Single-residue changes in a nanobody modelled against a UPF0237 protein

The target is UPF0237 protein GXZ25_00305 from a Peptococcaceae bacterium.

Target sequence: MLSQIDPKEPRGSRIIVTVIGPDRVGIIAGVAQVLASNKINILDISQTILQEFLVMIMVADMSGSTVDLLTLKDSLDKKGLDLGVRIEALHEDAFNFMHRI

Starting nanobody, numbered sequentially along the chain: QVQLQESGGGLVQSGGSLRLSCAASRNISDFQLMGWYRQAPGNQRELVASIFDDGRTNYVDSVKGRFTISRDIAENTVYLQMNSLNPEDTAVYYCKGIRIEYLDVYAYWGKGTQVTVSS

This is the structural model for those sequences.
């Protein structure tokens, strides 16, 4: 399902947060803590286990965020190191732009 | 479609070394994780080593200090350097890649390369 995003203009405040790494206790809680402490609302979570690895994809809304995306990425990176997982965050329009080309 | 192709397997004496290569048909920077698994006869396929897109690596205890996973982005290749091999390392070694694109997750396996360690 594709959104209608004009690549010239930033659209909305939705981000995609991805997590990959060994499945362990506290991953969801740890990521949610970072998002909540920055007043970022989680809209959707999906996850799957691929041969001992967790892949989790979150859609989140930064409209109420106390930090910008760069600062959030730094915080998520630190959390990822602590949890032994790789965490990325990108604006949703970056994916929608690639999808529309 | 994405293809992963392993090479570098073979027969080696105990204590020897081999270097496995996994060539990808697309830019390996597109994979959030790449790794090596192995399967000995009668066993389940098991993780050996993995590397994240930021360069961090993971190893199972049985290979720590002996095996090194690395990558060369310019050559689109992931490597497994295997030193101090012993007969218990005998297995088919498989390359795996996991790519996340937006909301979709793709997993890819190579066809495998045989490593045989003689005592």
């Amino acid at each position: 399902m594709l959104s209608q995003i004009d690549p010239k203009e930033p659209r909305g405040s939705r981000i995609i947060v991805t997590v990959i790494g060994p499945d362990r206790v506290g991953i969801i809680a740890g990521v949610a803590q970072v998002l909540a402490s920055n007043k970022i609302n989680i809209l959707d979570i999906s996850q799957t286990i691929l041969q001992e690895f967790l892949v989790m994809i979150m859609v989140a809304d930064m409209s109420g965020s106390t930090v910008d995306l760069l600062t959030l990425k730094d915080s998520l990176d630190k959390k990822g190191l602590d949890l032994g997982v790789r965490i990325e965050a990108l604006h949703e329009d970056a994916f929608n732009f690639m999808h529309r080309i | 479609q994405v293809q992963l192709q392993e090479s570098g397997g073979g027969l080696v004496q105990s204590g020897g070394s081999l270097r496995l290569s996994c060539a990808a048909s697309r830019n390996i920077s597109d994979f959030q994780l790449m790794g090596w698994y192995r399967q000995a006869p009668g066993n389940q396929r098991e993780l050996v080593a993995s590397i994240f897109d930021d360069g961090r690596t993971n190893y199972v205890d049985s290979v720590k200090g002996r095996f090194t996973i690395s990558r060369d982005i310019a050559e689109n290749t992931v490597y497994l350097q295997m030193n101090s091999l012993n007969p218990e390392d005998t297995a088919v070694y498989y390359c795996k890649g996991i790519r996340i694109e937006y909301l979709d997750v793709y997993a890819y396996w190579g066809k495998g390369t045989q490593v045989t360690v003689s005592s």

All structures and outcomes here come from computed predictions, not from measurements.

The first variant, F52I, changes a CDR2 phenylalanine that lies against target Ile20, Gly21, Val85 and Arg86. Predicted affinity is much lower than for the starting design, which remains the reference. No reliable binding mode emerges; isoleucine probably cannot cover this patch as a flat ring does.

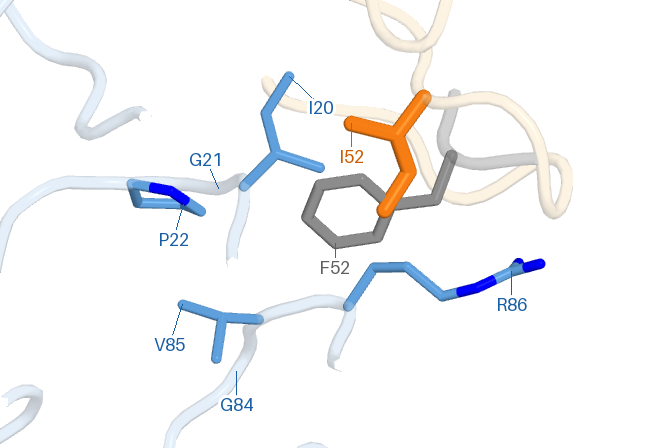
F52I near target Ile20, Gly21, Val85 and Arg86, with the old side chain in gray, the new one in orange and target residues in blue. Here and below, any dashes link polar atoms that lie close in one sampled model; the discussion ignores those that don't recur across predictions.

Y102W replaces a CDR3 tyrosine that contacts target Ile16, Glu92 and Phe95 and hydrogen-bonds to Glu92. The calculation disfavors the change, and the complex is uncertain. Tryptophan is larger and holds its hydrogen-bond donor elsewhere, which may spoil the fit.

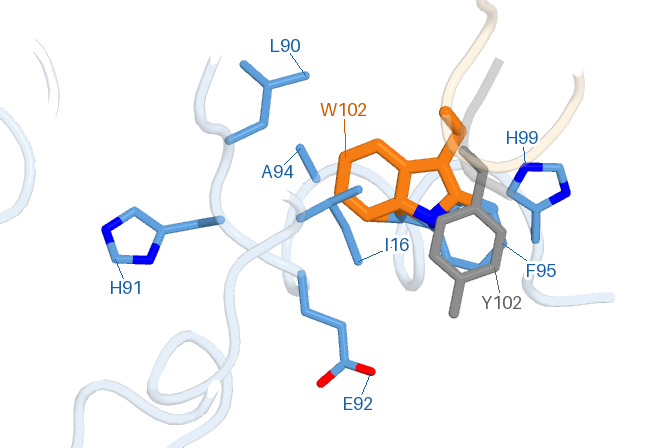
Y102W with target Ile16, Glu92 and Phe95.

In CDR1, L33V shortens a leucine resting on target Ile20 and Phe53. Predicted binding is reduced. The model cannot place this variant with confidence, but valine plausibly falls short of the hydrophobic surface that leucine reaches.

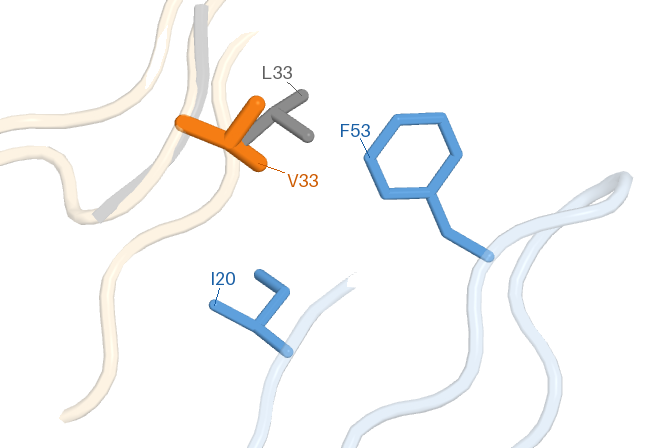
L33V beside target Ile20 and Phe53.

Y102F removes the hydroxyl from the tyrosine that sits on target Ile16 and Phe95 and bonds to Glu92. Predicted affinity is lower, with no dependable pose. Since the ring is retained, the result suggests that the hydrogen bond matters.

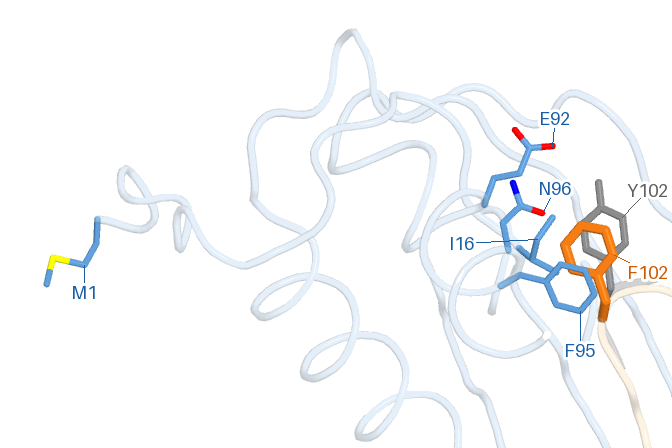
Y102F near target Ile16, Glu92 and Phe95.

Y102Q puts a flexible amide in place of the same tyrosine, at target Ile16, Glu92 and Phe95. This variant is strongly disfavored by the calculation, and its placement is unresolved. Glutamine can donate a hydrogen bond, so its larger penalty relative to either aromatic substitute suggests that ring packing counts heavily.

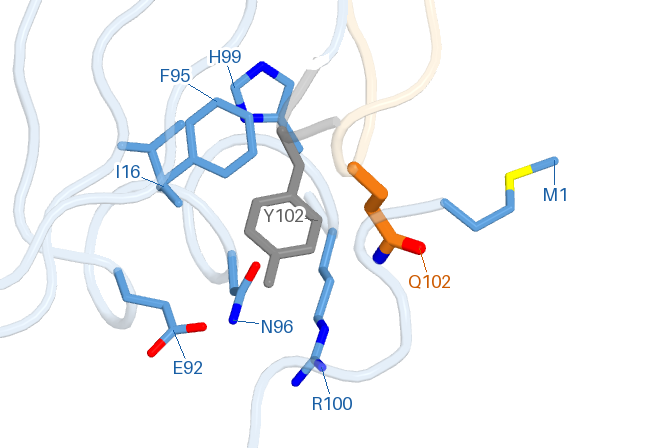
Y102Q with target Ile16, Glu92 and Phe95.

D53S alters a CDR2 aspartate that forms a salt bridge with target Arg86 but also lies near the negatively charged Glu88. Predicted binding is improved, and the variant becomes the reference. Ser53 hydrogen-bonds to Glu88. Turning a repulsion into a hydrogen bond apparently outweighs the lost salt bridge, perhaps because the binder's Asp54 still pairs with Arg86.

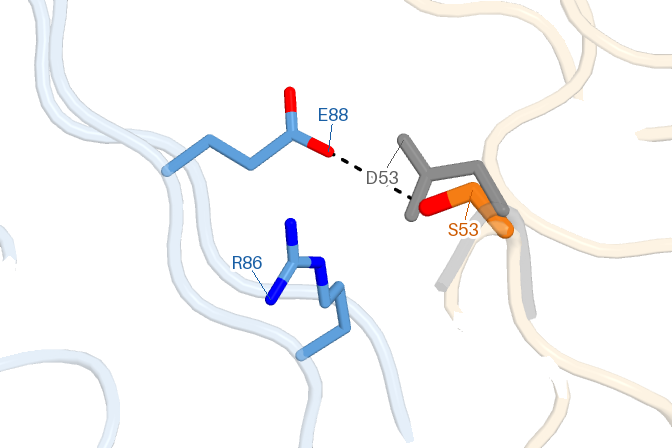
D53S beside target Arg86 and Glu88.

Next, T57A trims a CDR2 threonine that has no persistent contact with the target. The calculation favors it, so it joins D53S in the reference. Ala57 makes no steady contact either. Elsewhere, the binder's Tyr37 gives up its packing and backbone hydrogen bond with target Gln51 for a hydrogen bond to Glu52, and the binder's Lys96 loses its bond to the backbone of target Leu50. These shifts do not clearly explain the gain.

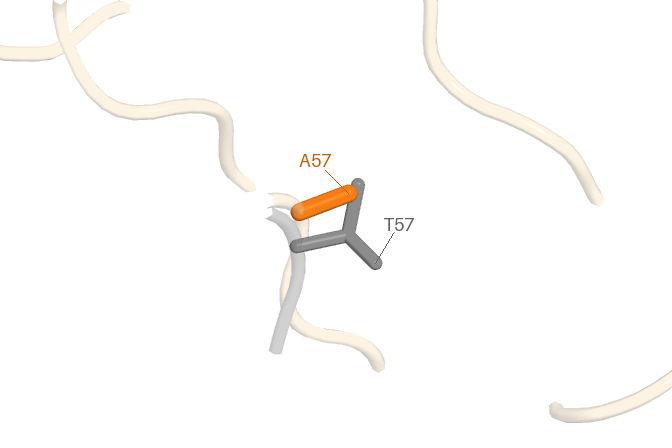
T57A, with no target residue close enough to be drawn.

K96Y replaces that CDR3 lysine, which now only grazes target Leu50 and Gln51. Predicted affinity is higher, and the change is carried forward with D53S and T57A. Tyr96 packs against target Gln51, as the binder's Tyr37 does once more, while binder Ser50 and Ile98 gain contact with target Phe53. The ring likely fills space that lysine used poorly and helps seat its neighbors.

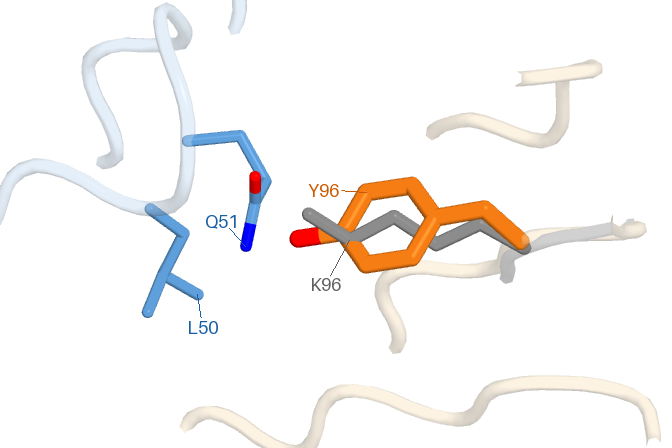
K96Y next to target Leu50 and Gln51.

F52E introduces a charge where the binder's phenylalanine covers target Ile20, Gly21, Gly84, Val85 and Arg86. Predicted binding is sharply reduced, and no convincing complex forms. Although glutamate could in principle pair with Arg86, this result and F52I both point to a need for a broad nonpolar face.

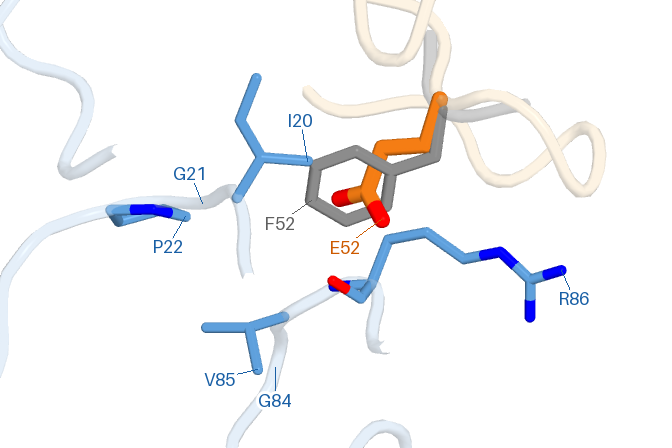
F52E, laid onto the reference pose, near target Ile20, Gly21, Gly84, Val85 and Arg86.

I98W enlarges a CDR3 isoleucine nestled among target Ile20, Leu50, Phe53 and Val55. The calculation heavily disfavors the variant and gives no trustworthy pose. The indole is probably too bulky for the space between these hydrophobic side chains.

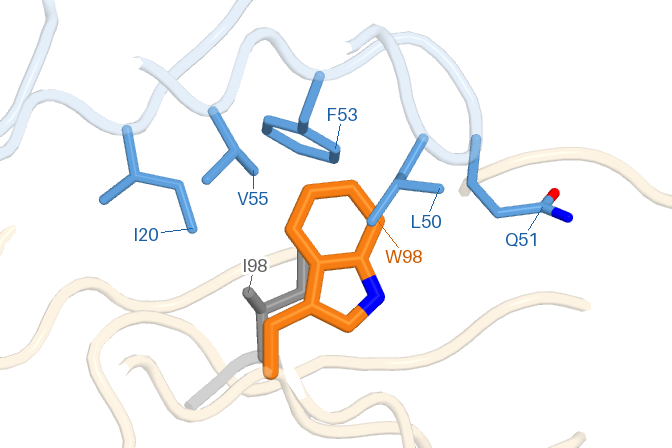
I98W among target Ile20, Leu50, Phe53 and Val55.

Y102G removes the side chain that engages target Ile16, Glu92 and Phe95. Predicted affinity is far lower. Gly102 only brushes target Ile16, Ile57 and Phe95, the hydrogen bond is gone, and the binder's Tyr37 no longer packs against target Glu52. As with the other substitutions here, the likely lesson is that ring and hydroxyl both contribute, though glycine may also loosen the loop.

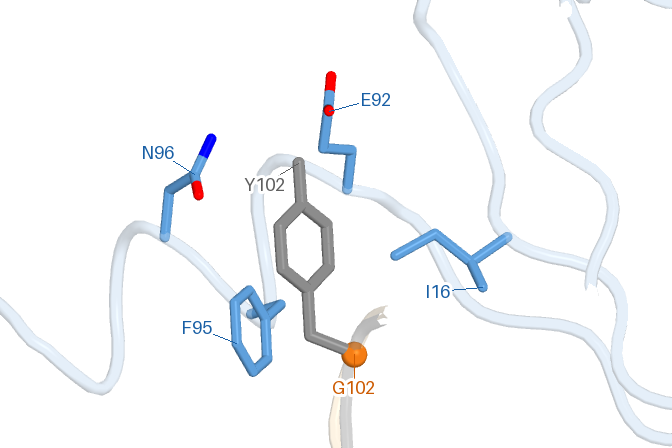
Y102G with target Ile16, Glu92 and Phe95.

I98T places a smaller, polar residue where isoleucine meets target Ile20, Leu50, Phe53 and Val55. A large reduction in predicted binding follows, and the binding mode is uncertain. Threonine keeps the branching but presumably leaves a gap and brings a hydroxyl into nonpolar surroundings. Together with I98W, this implies a site sensitive to size and polarity.

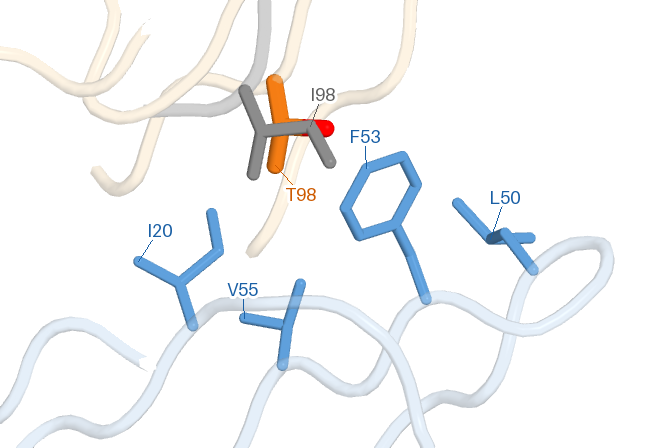
I98T among target Ile20, Leu50, Phe53 and Val55.

Y96Q exchanges the tyrosine lying against target Gln51 for glutamine. The change is disfavored by the calculation. Gln96 hydrogen-bonds to Gln51, but binder Tyr37 loses its bond and packing with target Glu52, and binder Ile98 loses contact with target Phe53. Ring packing seems to support this region better than a flexible polar chain, whether glutamine or lysine.

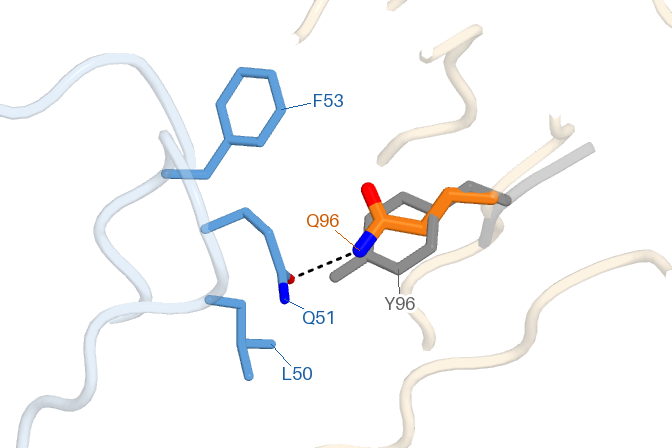
Y96Q near target Leu50, Gln51 and Phe53.

S53L replaces the serine, which in the current reference hydrogen-bonds to both target Arg86 and Glu88. Predicted affinity is much lower. Leu53 merely packs against Arg86, while binder Tyr37 parts from target Glu52 and binder Ser50 from target Phe53. The charged pair probably suits a small neutral hydrogen-bonding partner better than either a hydrophobic or an acidic one.

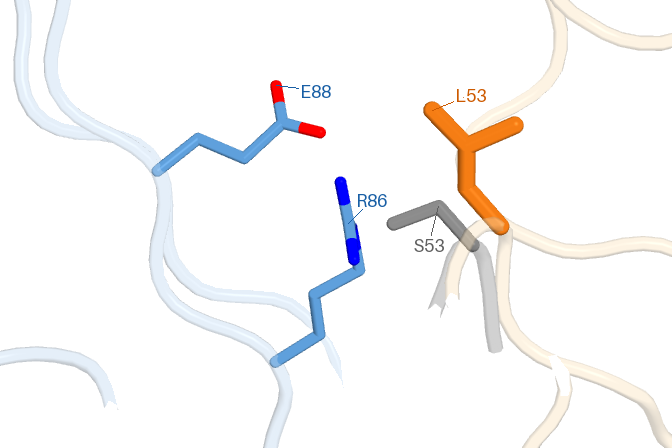
S53L beside target Arg86 and Glu88.

D54N neutralizes a CDR2 aspartate that packs and forms a salt bridge with target Arg86, while lying near the like-charged Asp77. Predicted binding is reduced. Asn54 keeps the packing but loses the salt bridge, which appears to be worth more than relief from Asp77. Unlike Ser53, it gains no hydrogen bond in return.

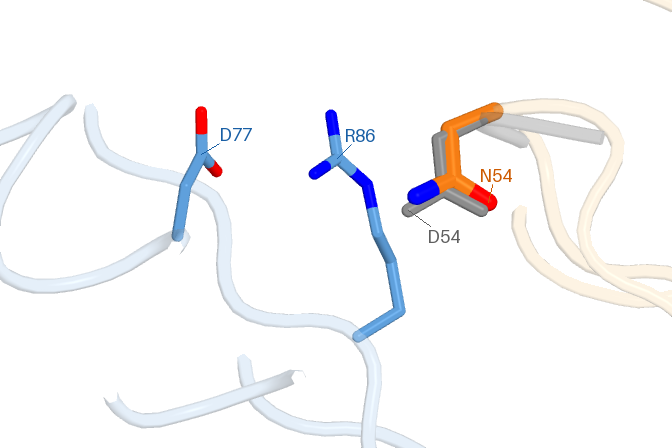
D54N with target Asp77 and Arg86.

I100F puts a ring in place of a CDR3 isoleucine that contacts target Thr18, Val55 and Ile57. The calculation strongly disfavors it, and no pose is well defined. Phenylalanine may be too long and rigid to sit on these strand residues without displacing the loop.

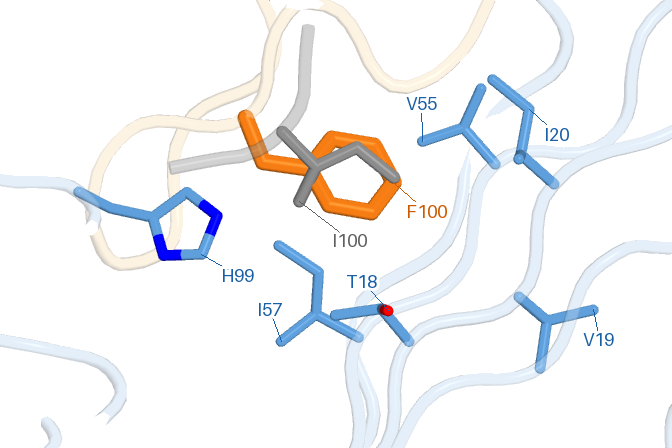
I100F near target Thr18, Val55 and Ile57.

The best design overall carries D53S, T57A and K96Y. Its predicted binding is greatly improved over the start, and its interface is modelled with confidence.

Final sequence: QVQLQESGGGLVQSGGSLRLSCAASRNISDFQLMGWYRQAPGNQRELVASIFSDGRANYVDSVKGRFTISRDIAENTVYLQMNSLNPEDTAVYYCYGIRIEYLDVYAYWGKGTQVTVSS

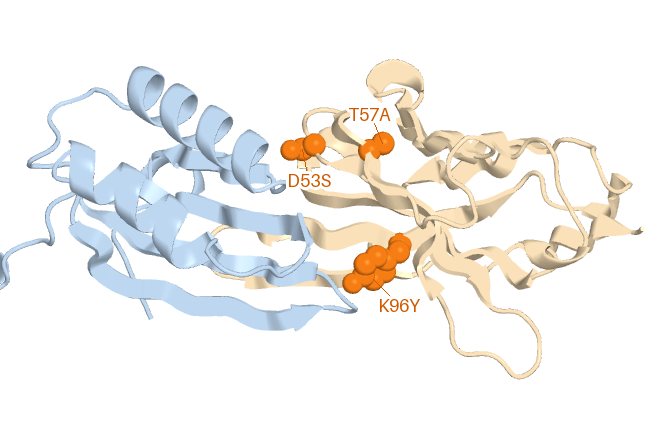
The final complex, with the target in pale blue, the binder in pale orange and the side chains that differ from the start as orange spheres.

For this target, the predictions favor close-fitting hydrophobic side chains over the strand surface formed by Thr18, Ile20, Leu50, Phe53, Val55 and Ile57. The binder supplies these with Leu33, Ile98 and Ile100. Shortening position 33, placing a polar residue at 98, or forcing a large ring into 98 or 100 is disfavored.

Aromatic residues are preferred around that core: binder Phe52 over target Ile20, Gly21 and Gly84 to Arg86, binder Tyr96 against target Gln51, and binder Tyr102 on target Ile16 and Phe95 with a hydrogen bond to Glu92. Non-aromatic substitutes are disfavored at each, and at 102 even other rings fall short.

At the target's charged patch, the predictions favor an acid at binder position 54 to pair with Arg86, and a small neutral hydroxyl at 53 to bridge Arg86 and Glu88, where a negative charge or a bulky hydrophobic group is best avoided. Alanine is also favored over threonine at binder position 57, although it has no steady contact with the target.